Shaping a nanobody against a Campylobacteraceae nucleotidyl transferase domain

A tryptophan on a helix, surrounded by aliphatic and acidic side chains, was the landmark of this site on a polymerase nucleotidyl transferase domain-containing protein from a Campylobacteraceae bacterium. Every structure and outcome here was computed, with no binding measurements involved.

Target sequence: MIQLDEIMTQLQKHKEILHDRYSVKKIGVFGSYARGTATSESDIDFYVIFEEKTVDNITGLWIYLEELFQRKVDLIHYHQRLREGLKREIEKEIVYG

Starting nanobody: QVQLVESGGGLVQAGGSLRLSCAASGSISNIMAEGWYRQAPGKQRELVATIIRRNFLLYADSVKGRFTISRDNAKNTVYLQMNSLKPEDTAVYYCRHGILERGILHEYWGQGTQVTVSS

The predicted pose of the binder on its target:
């Protein structure tokens, strides 16, 4: 099972691709992988800030990350309807790449 | 194959409301994106609103605060609630689904439904 430190290493290794191809400004990990409670069935939770939010950038990034890590990922971004409980969870545990 | 059927278009006066529906049928297993685009005569097709992976919402700036996208999982149907309609919203509205199969994103479009907003 992949660990947080390897996830962060891969994010840094691919940082230029994520920025140039998918418009990623900032990306971090939260949830079970950040807390150290992940199992083999856990999704990797990413919080993403885009410079340009488009359908292609978001779907492309989603596919790219799932291929890179060979498991399901979940992408969250800030928006006005983001539930306050989830926002607080992200702020407390996020590890930025 | 996936088939998309739009409904709910029509003629409405400025300030009015319409609700568009997009019913999906066929082999639907892994929806990456589902939503609405529109094309006015002589213009390029543009994004209106999309749901990505069921919880990532994206709206065009021109419709924020007026339009709401939602879905009904039991009916496999995506809705676009359009409020405070303006003549500039006049266009053919197309439902679009992106379905991911074995790492390849397959794009499906409906036939389109006309929305006409009179002043």
């Amino acid at each position: 099972m992949i660990q947080l430190d390897e996830i962060m290493t891969q994010l840094q290794k691919h940082k230029e691709i994520l920025h140039d191809r998918y418009s990623v400004k900032k990306i971090g990990v939260f949830g079970s992988y950040a807390r150290g409670t992940a199992t083999s069935e856990s999704d990797i939770d990413f919080y993403v800030i885009f410079e340009e939010k488009t359908v292609d950038n978001i779907t492309g990034l989603w596919i790219y990350l799932e291929e890179l890590f060979q498991r399901k990922v979940d992408l969250i971004h800030y928006h006005q309807r983001l539930r306050e409980g989830l926002k607080r969870e992200i702020e407390k545990e996020i590890v930025y790449g | 194959q996936v088939q998309l059927v739009e409904s709910g278009g029509g003629l409405v006066q400025a300030g009015g409301s319409l609700r568009l529906s997009c019913a999906a049928s066929g082999s639907i297993s892994n929806i990456m994106a589902e939503g609405w685009y529109r094309q006015a005569p002589g213009k390029q097709r543009e994004l209106v609103a999309t749901i990505i992976r069921r919880n990532f919402l994206l709206y065009a700036d021109s419709v924020k605060g007026r339009f709401t996208i939602s879905r009904d999982n039991a009916k496999n149907t995506v809705y676009l609630q359009m409020n405070s309609l303006k003549p500039e919203d006049t266009a053919v509205y197309y439902c679009r689904h992106g379905i991911l199969e074995r790492g390849i994103l397959h794009e499906y479009w409906g036939q389109g439904t006309q929305v006409t907003v009179s002043s």

Numbering runs sequentially along each chain, not by an antibody scheme. The starting nanobody, the first lead, laid its CDR2 across the target's Val55, Ile58 and Trp62, while CDR1 and CDR3 met Ile63. All edits were to the binder.

1. The first variant combined Arg53→Glu and Phe56→Pro in CDR2 with Arg96→Gly in CDR3. Arg53 had rested on target Trp62 and paired with Glu66, Phe56 had lain against Phe50, Ile58, Trp62, Leu75 and His77, and Arg96 had grazed Val55. The predicted loss was large, and no reliable pose emerged. Glutamate probably repelled target Glu66, while proline could hardly cover the ring's patch.

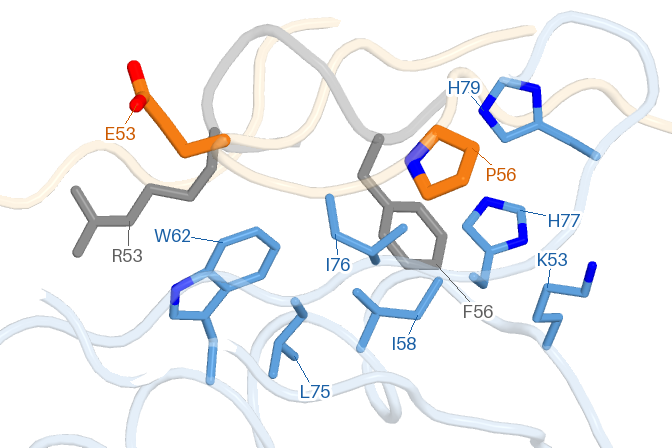
Phe56→Pro and Arg53→Glu on the earlier pose near target Ile58, Trp62 and His77, with old side chains gray, new ones orange and target residues blue. These views use one predicted model apiece and draw its polar contacts as dashes; the text goes by what most predictions agree on, which may be fewer bonds.

2. Next came Phe56→Leu on that same patch, Leu58→Val beside target Lys53, Thr54 and Val55, and Gly103→Ile at a CDR3 position without steady contact. The prediction was level with the current lead, which stayed. Leu56 held only target His77, Val58 brushed Ile58, and Ile103 skimmed Ile63 and Glu67. A new salt bridge from binder Arg96 to target Asp56 may have offset the thinner packing.

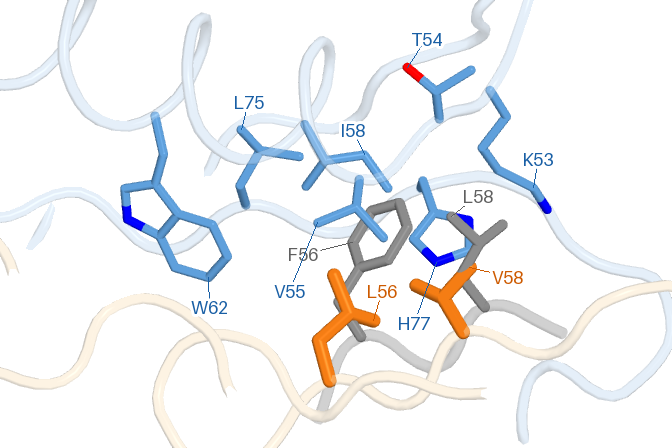
Phe56→Leu and Leu58→Val with target Val55, Ile58 and His77.

3. Thr50→Ser trimmed a residue packed against target Val55, Phe56→Tyr added a hydroxyl to the ring by Trp62, and Leu57→Tyr replaced a light contact with His77. This variant came out ahead in the prediction and became the current lead. Tyr56 kept most of the packing and hydrogen-bonded to target His77, while Ser50 and Tyr57 made only glancing contacts. Binder Arg96 paired with target Asp56, and binder Met32 left Thr59. The added polar contacts plausibly helped.

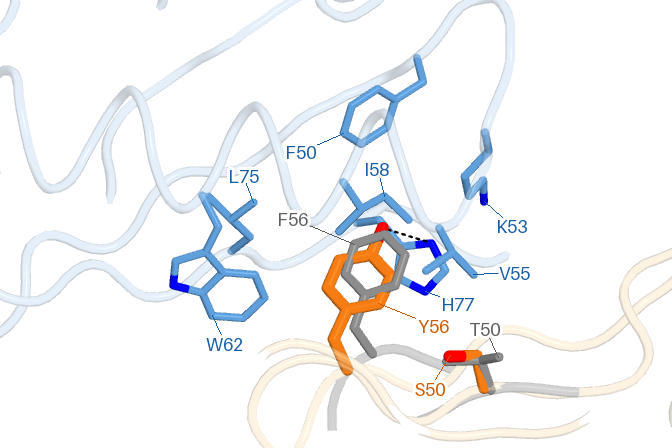
Phe56→Tyr and Thr50→Ser with target Val55, Trp62 and His77.

4. Three CDR2 edits followed: Arg53→Asn at target Trp62 and Glu66, Asn55→Lys at the fringe of Trp62 and Asp74, and Leu58→Trp against Lys53 and Thr54. The variant scored far below the current lead and had no dependable pose. Asparagine could not replace the salt bridge, and tryptophan may have crowded the target's loop.

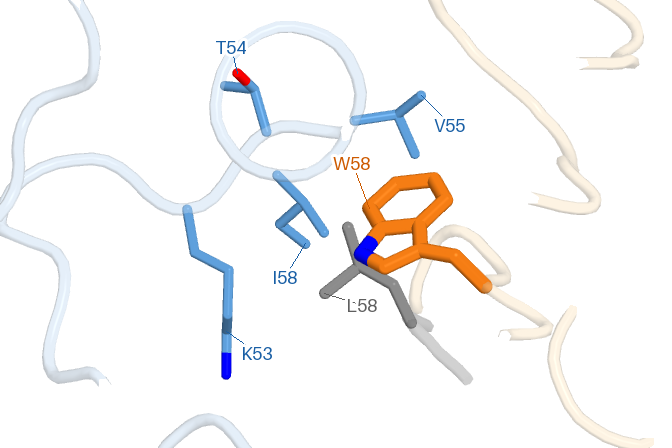
Leu58→Trp with target Lys53, Thr54 and Val55.

5. Met32→Asp changed a CDR1 residue lying on target Ile63, Arg53→Ser shortened the partner of Trp62 and Glu66, and Tyr57→Leu reversed an edit near His77. Binding was predicted to weaken sharply, with the placement left uncertain. Likely costs were a charge beside a hydrophobic surface and a serine too short to cover the tryptophan.

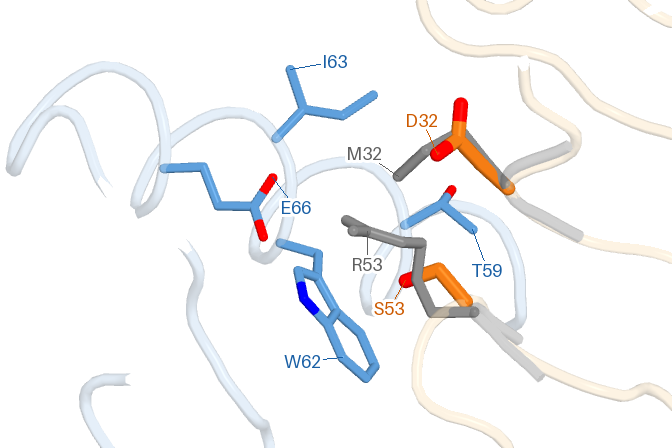
Met32→Asp and Arg53→Ser on the earlier pose, near target Trp62, Ile63 and Glu66.

6. Arg53→Met and Arg96→Tyr replaced the arginines paired with target Glu66 and Asp56, respectively. The variant fell far behind in the prediction. Met53 still lay on target Trp62 and Tyr96 packed against Val55, but both salt bridges were gone, and binder Glu107 sat close to the like-charged Asp56. Hydrophobic contact apparently could not stand in for charge pairing.

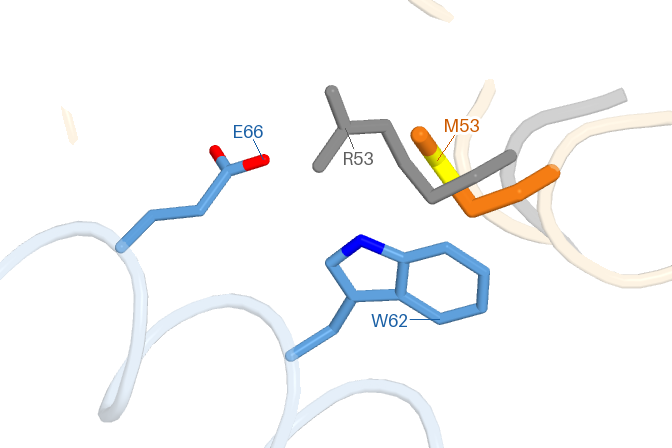
Arg53→Met with target Trp62 and Glu66.

7. Ala33→Pro in CDR1 and Ser50→Asp altered small residues that grazed target Val55, with Ala33 also near Thr59, and Arg96→Asp reversed the charge facing Asp56. A large predicted loss followed, without a trustworthy pose. The new carboxylates would have faced a valine and another acid, both presumably poor matches.

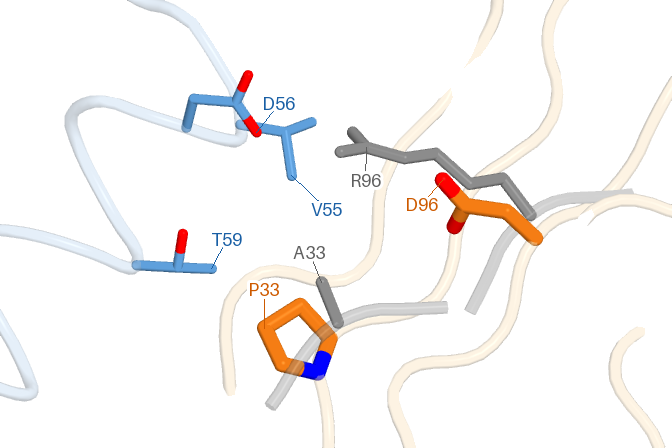
Arg96→Asp and Ala33→Pro on the earlier pose, near target Val55, Asp56 and Thr59.

8. Ala33→Ser, at the edge of target Val55 and Thr59, accompanied Ile52→Lys, whose isoleucine nestled among Val55, Ile58, Thr59 and Trp62. The pair was predicted to destabilize the complex severely, and no convincing pose was found. Burying a charge in that largely hydrophobic spot seemed the likelier cause.

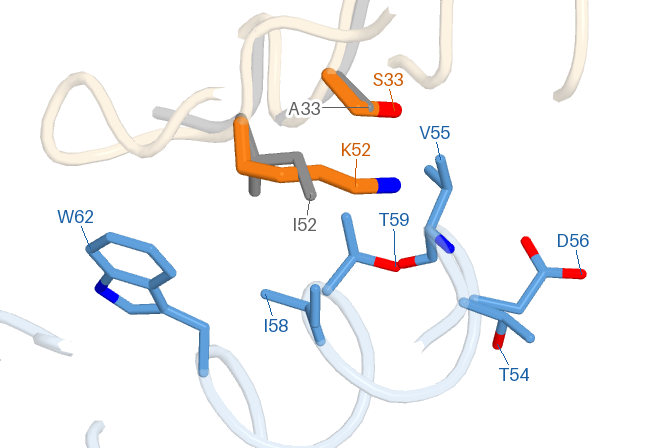
Ile52→Lys and Ala33→Ser on the earlier pose, near target Val55, Ile58 and Trp62.

9. This variant carried Met32→Ile at target Ile63, Ala33→Leu near Val55 and Thr59, and Leu105→Thr in CDR3, which lightly touched Thr59 and Ile63. It scored far below the current lead. Ile32 and Leu33 both settled on target Thr59, and Thr105 just reached Ile63. Lost packing on Ile63 may have contributed, but the contacts did not explain so large a drop.

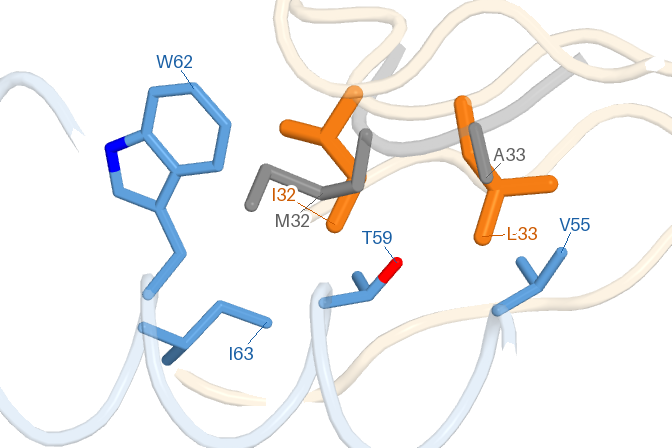
Met32→Ile and Ala33→Leu with target Thr59 and Ile63.

10. Ile52→Asn, Arg53→Lys and Tyr56→Val changed the residues around target Trp62, which also reached Val55, Glu66 and His77, respectively. The result was a large predicted loss with no settled pose. Lysine kept the charge, but polar Asn52 and short Val56 probably left the hydrophobic surface poorly covered.

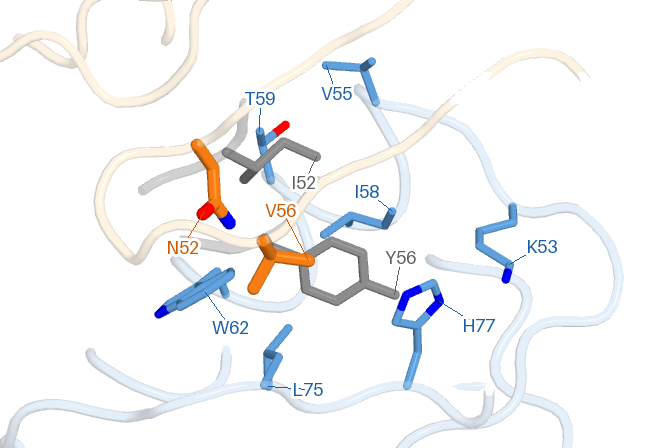
Tyr56→Val and Ile52→Asn on the earlier pose, near target Ile58, Trp62 and His77.

11. Asn55→Phe replaced a faint contact with target Trp62 and Asp74, and Tyr56→Ile removed the ring that covered Ile58, Trp62 and Leu75 and hydrogen-bonded to His77. Predicted binding was essentially unchanged, and the current lead stood. Phe55 found no steady partner, while Ile56 packed against target Ile58, Trp62 and His77. Neither the ring nor its hydrogen bond appeared essential.

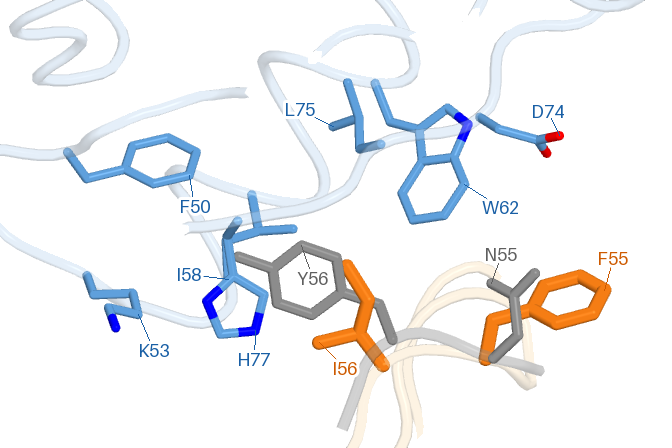
Tyr56→Ile and Asn55→Phe with target Ile58, Trp62 and His77.

12. Arg54→Glu in CDR2 and Gly98→Leu in CDR3 changed positions that had no steady target contact. They were predicted to strengthen binding, and both were carried forward. Leu98 now packed against target Thr59, while Glu54 remained free. Leucine plausibly filled space that glycine had left empty, though the charge reversal could also have mattered.

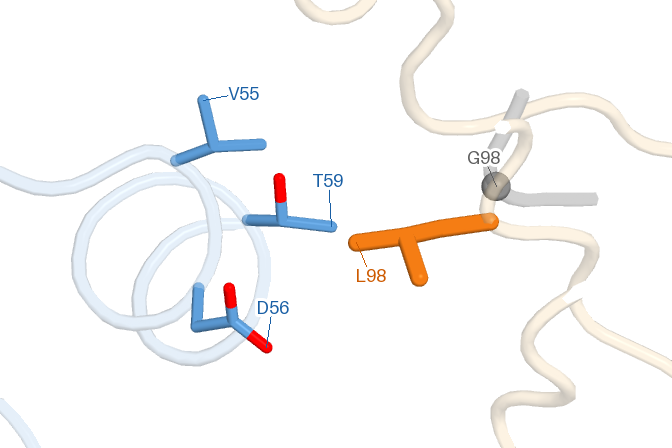
Gly98→Leu with target Val55, Asp56 and Thr59.

13. Glu34→Thr altered a CDR1 residue without steady contact, Tyr56→Met the residue on target Ile58, Trp62, Leu75 and His77, and Leu105→Asn one that now lay on Thr59 and Ile63. A predicted gain made this variant the current lead. Thr34 stayed clear of the target, and flexible Met56 retained the tyrosine's packing partners. Asn105 kept target Ile63 and hydrogen-bonded to Thr59, a possible source of the gain, since an amide suits a threonine hydroxyl.

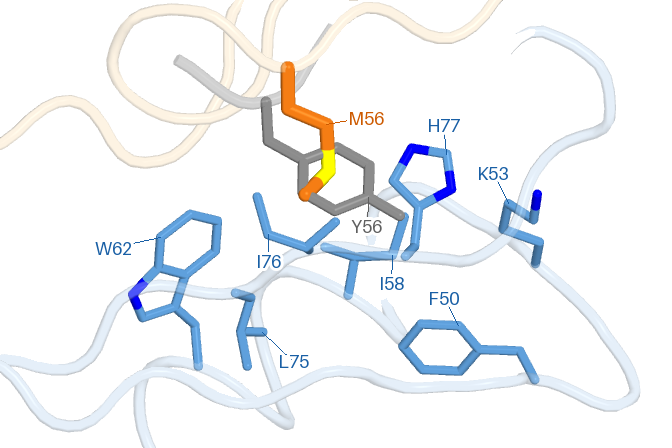
Tyr56→Met with target Ile58, Trp62, Leu75 and His77.

14. Met32→Asp, at a residue by then on both target Thr59 and Ile63, was joined by Glu54→Arg and Ile104→Val, neither position in steady contact. The variant came out behind in the prediction. Arg54 formed salt bridges with target Asp43 and Asp74, binder Asp61 paired with Arg81, and binder Ile52 and Arg53 picked up Thr59 and Ile63. However, Asp32 kept only target Ile63, Val104 stayed free, and Asn105 lost its hold. Those losses along the helix seemingly outweighed the new contacts.

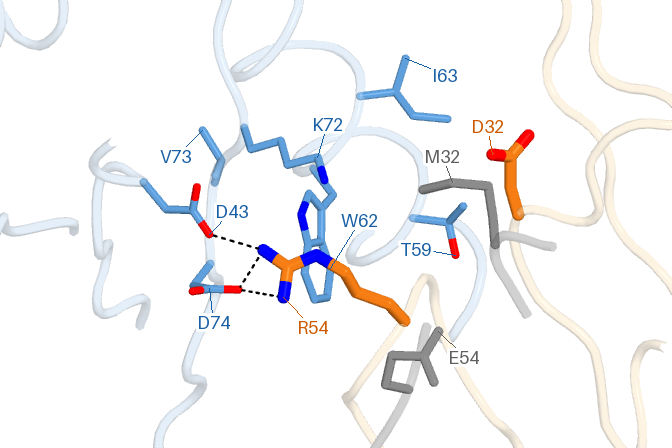
Met32→Asp and Glu54→Arg with target Asp43, Thr59, Ile63 and Asp74.

15. Ser50→Tyr enlarged a residue grazing target Val55, Ile52→Thr put a hydroxyl among Val55, Ile58 and Trp62, and Arg53→Lys changed the partner of Glu66. The complex was predicted to be far less stable and lacked a reliable pose. Crowding, buried polarity or the loss of arginine's flat guanidinium group could each have been responsible.

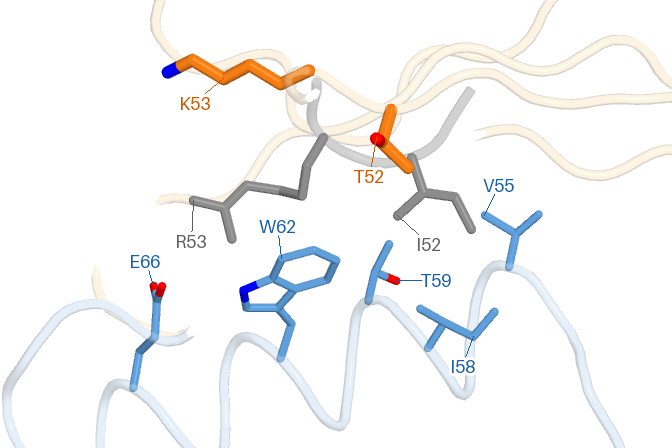
Ile52→Thr and Arg53→Lys on the earlier pose, near target Val55, Trp62 and Glu66.

16. Ile52→Val shortened the side chain on target Val55, Ile58 and Trp62, and Leu58→Met replaced one resting on Lys53. The variant scored about even with the current lead and was not kept. Val52 let go of target Ile58, while Met58 reached it along with Thr54 and Val55, so one edit may have compensated for the other.

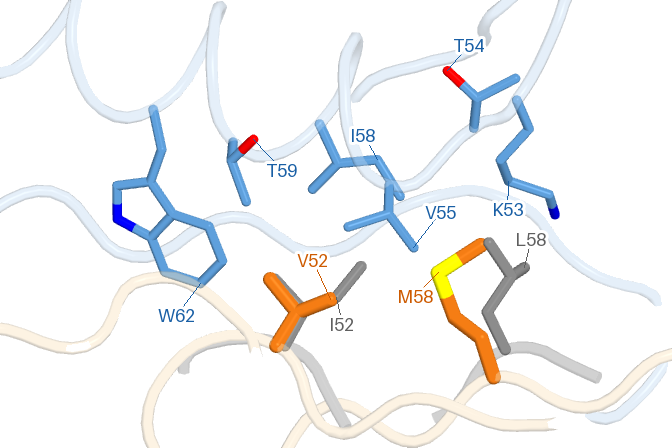
Ile52→Val and Leu58→Met with target Val55, Ile58 and Trp62.

17. Tyr57→Ser changed a light contact with target His77, while Leu98→Pro and Leu100→His replaced CDR3 leucines on Thr59 and Ile63. Binding was predicted to weaken greatly, and the pose was uncertain. Proline may have distorted the loop, and histidine was probably too polar for the isoleucine.

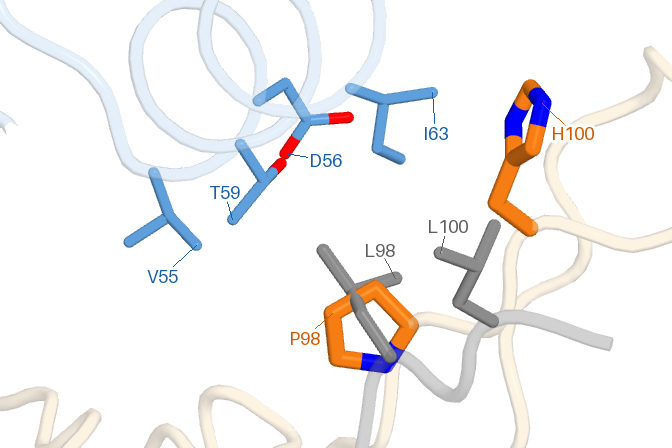
Leu98→Pro and Leu100→His on the earlier pose, near target Thr59 and Ile63.

The best design overall was variant 13, which scored far above the start and had a confidently modelled interface. It carried Glu34→Thr, Thr50→Ser, Arg54→Glu, Phe56→Met, Leu57→Tyr, Gly98→Leu and Leu105→Asn.

Final nanobody: QVQLVESGGGLVQAGGSLRLSCAASGSISNIMATGWYRQAPGKQRELVASIIRENMYLYADSVKGRFTISRDNAKNTVYLQMNSLKPEDTAVYYCRHLILERGINHEYWGQGTQVTVSS

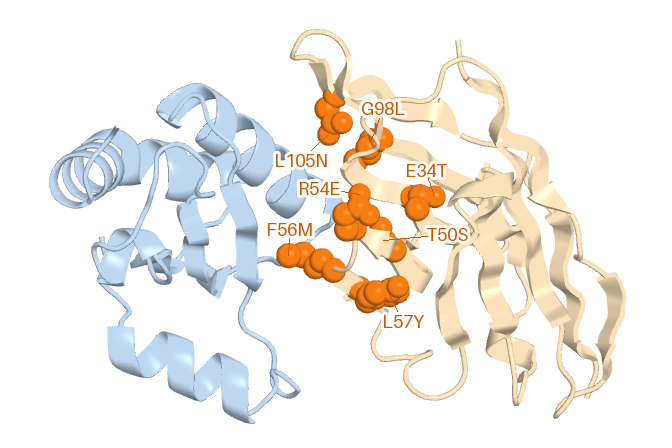
The final complex, with the target pale blue, the binder pale orange and side chains that differ from the start as orange spheres.

Since edits always came in groups, individual preferences remained inferences. The predictions favored hydrophobic cover for the target's Val55, Ile58 and Trp62, with framework Leu47 on Val55, isoleucine or valine at binder position 52, and a sizeable side chain such as methionine or tyrosine at 56 reaching Leu75 and His77. Along target Thr59 and Ile63, they favored binder Met32, Leu98 and Leu100, plus a hydrogen bond from Asn105. Binder Arg53 and Arg96 suited target Glu66 and Asp56, and every variant that replaced either, even with lysine at 53, showed a large predicted loss. The predictions argued against polar residues at binder position 52, acids at 32 or facing the target's acids, and enlarging the small residues at 33 and 50.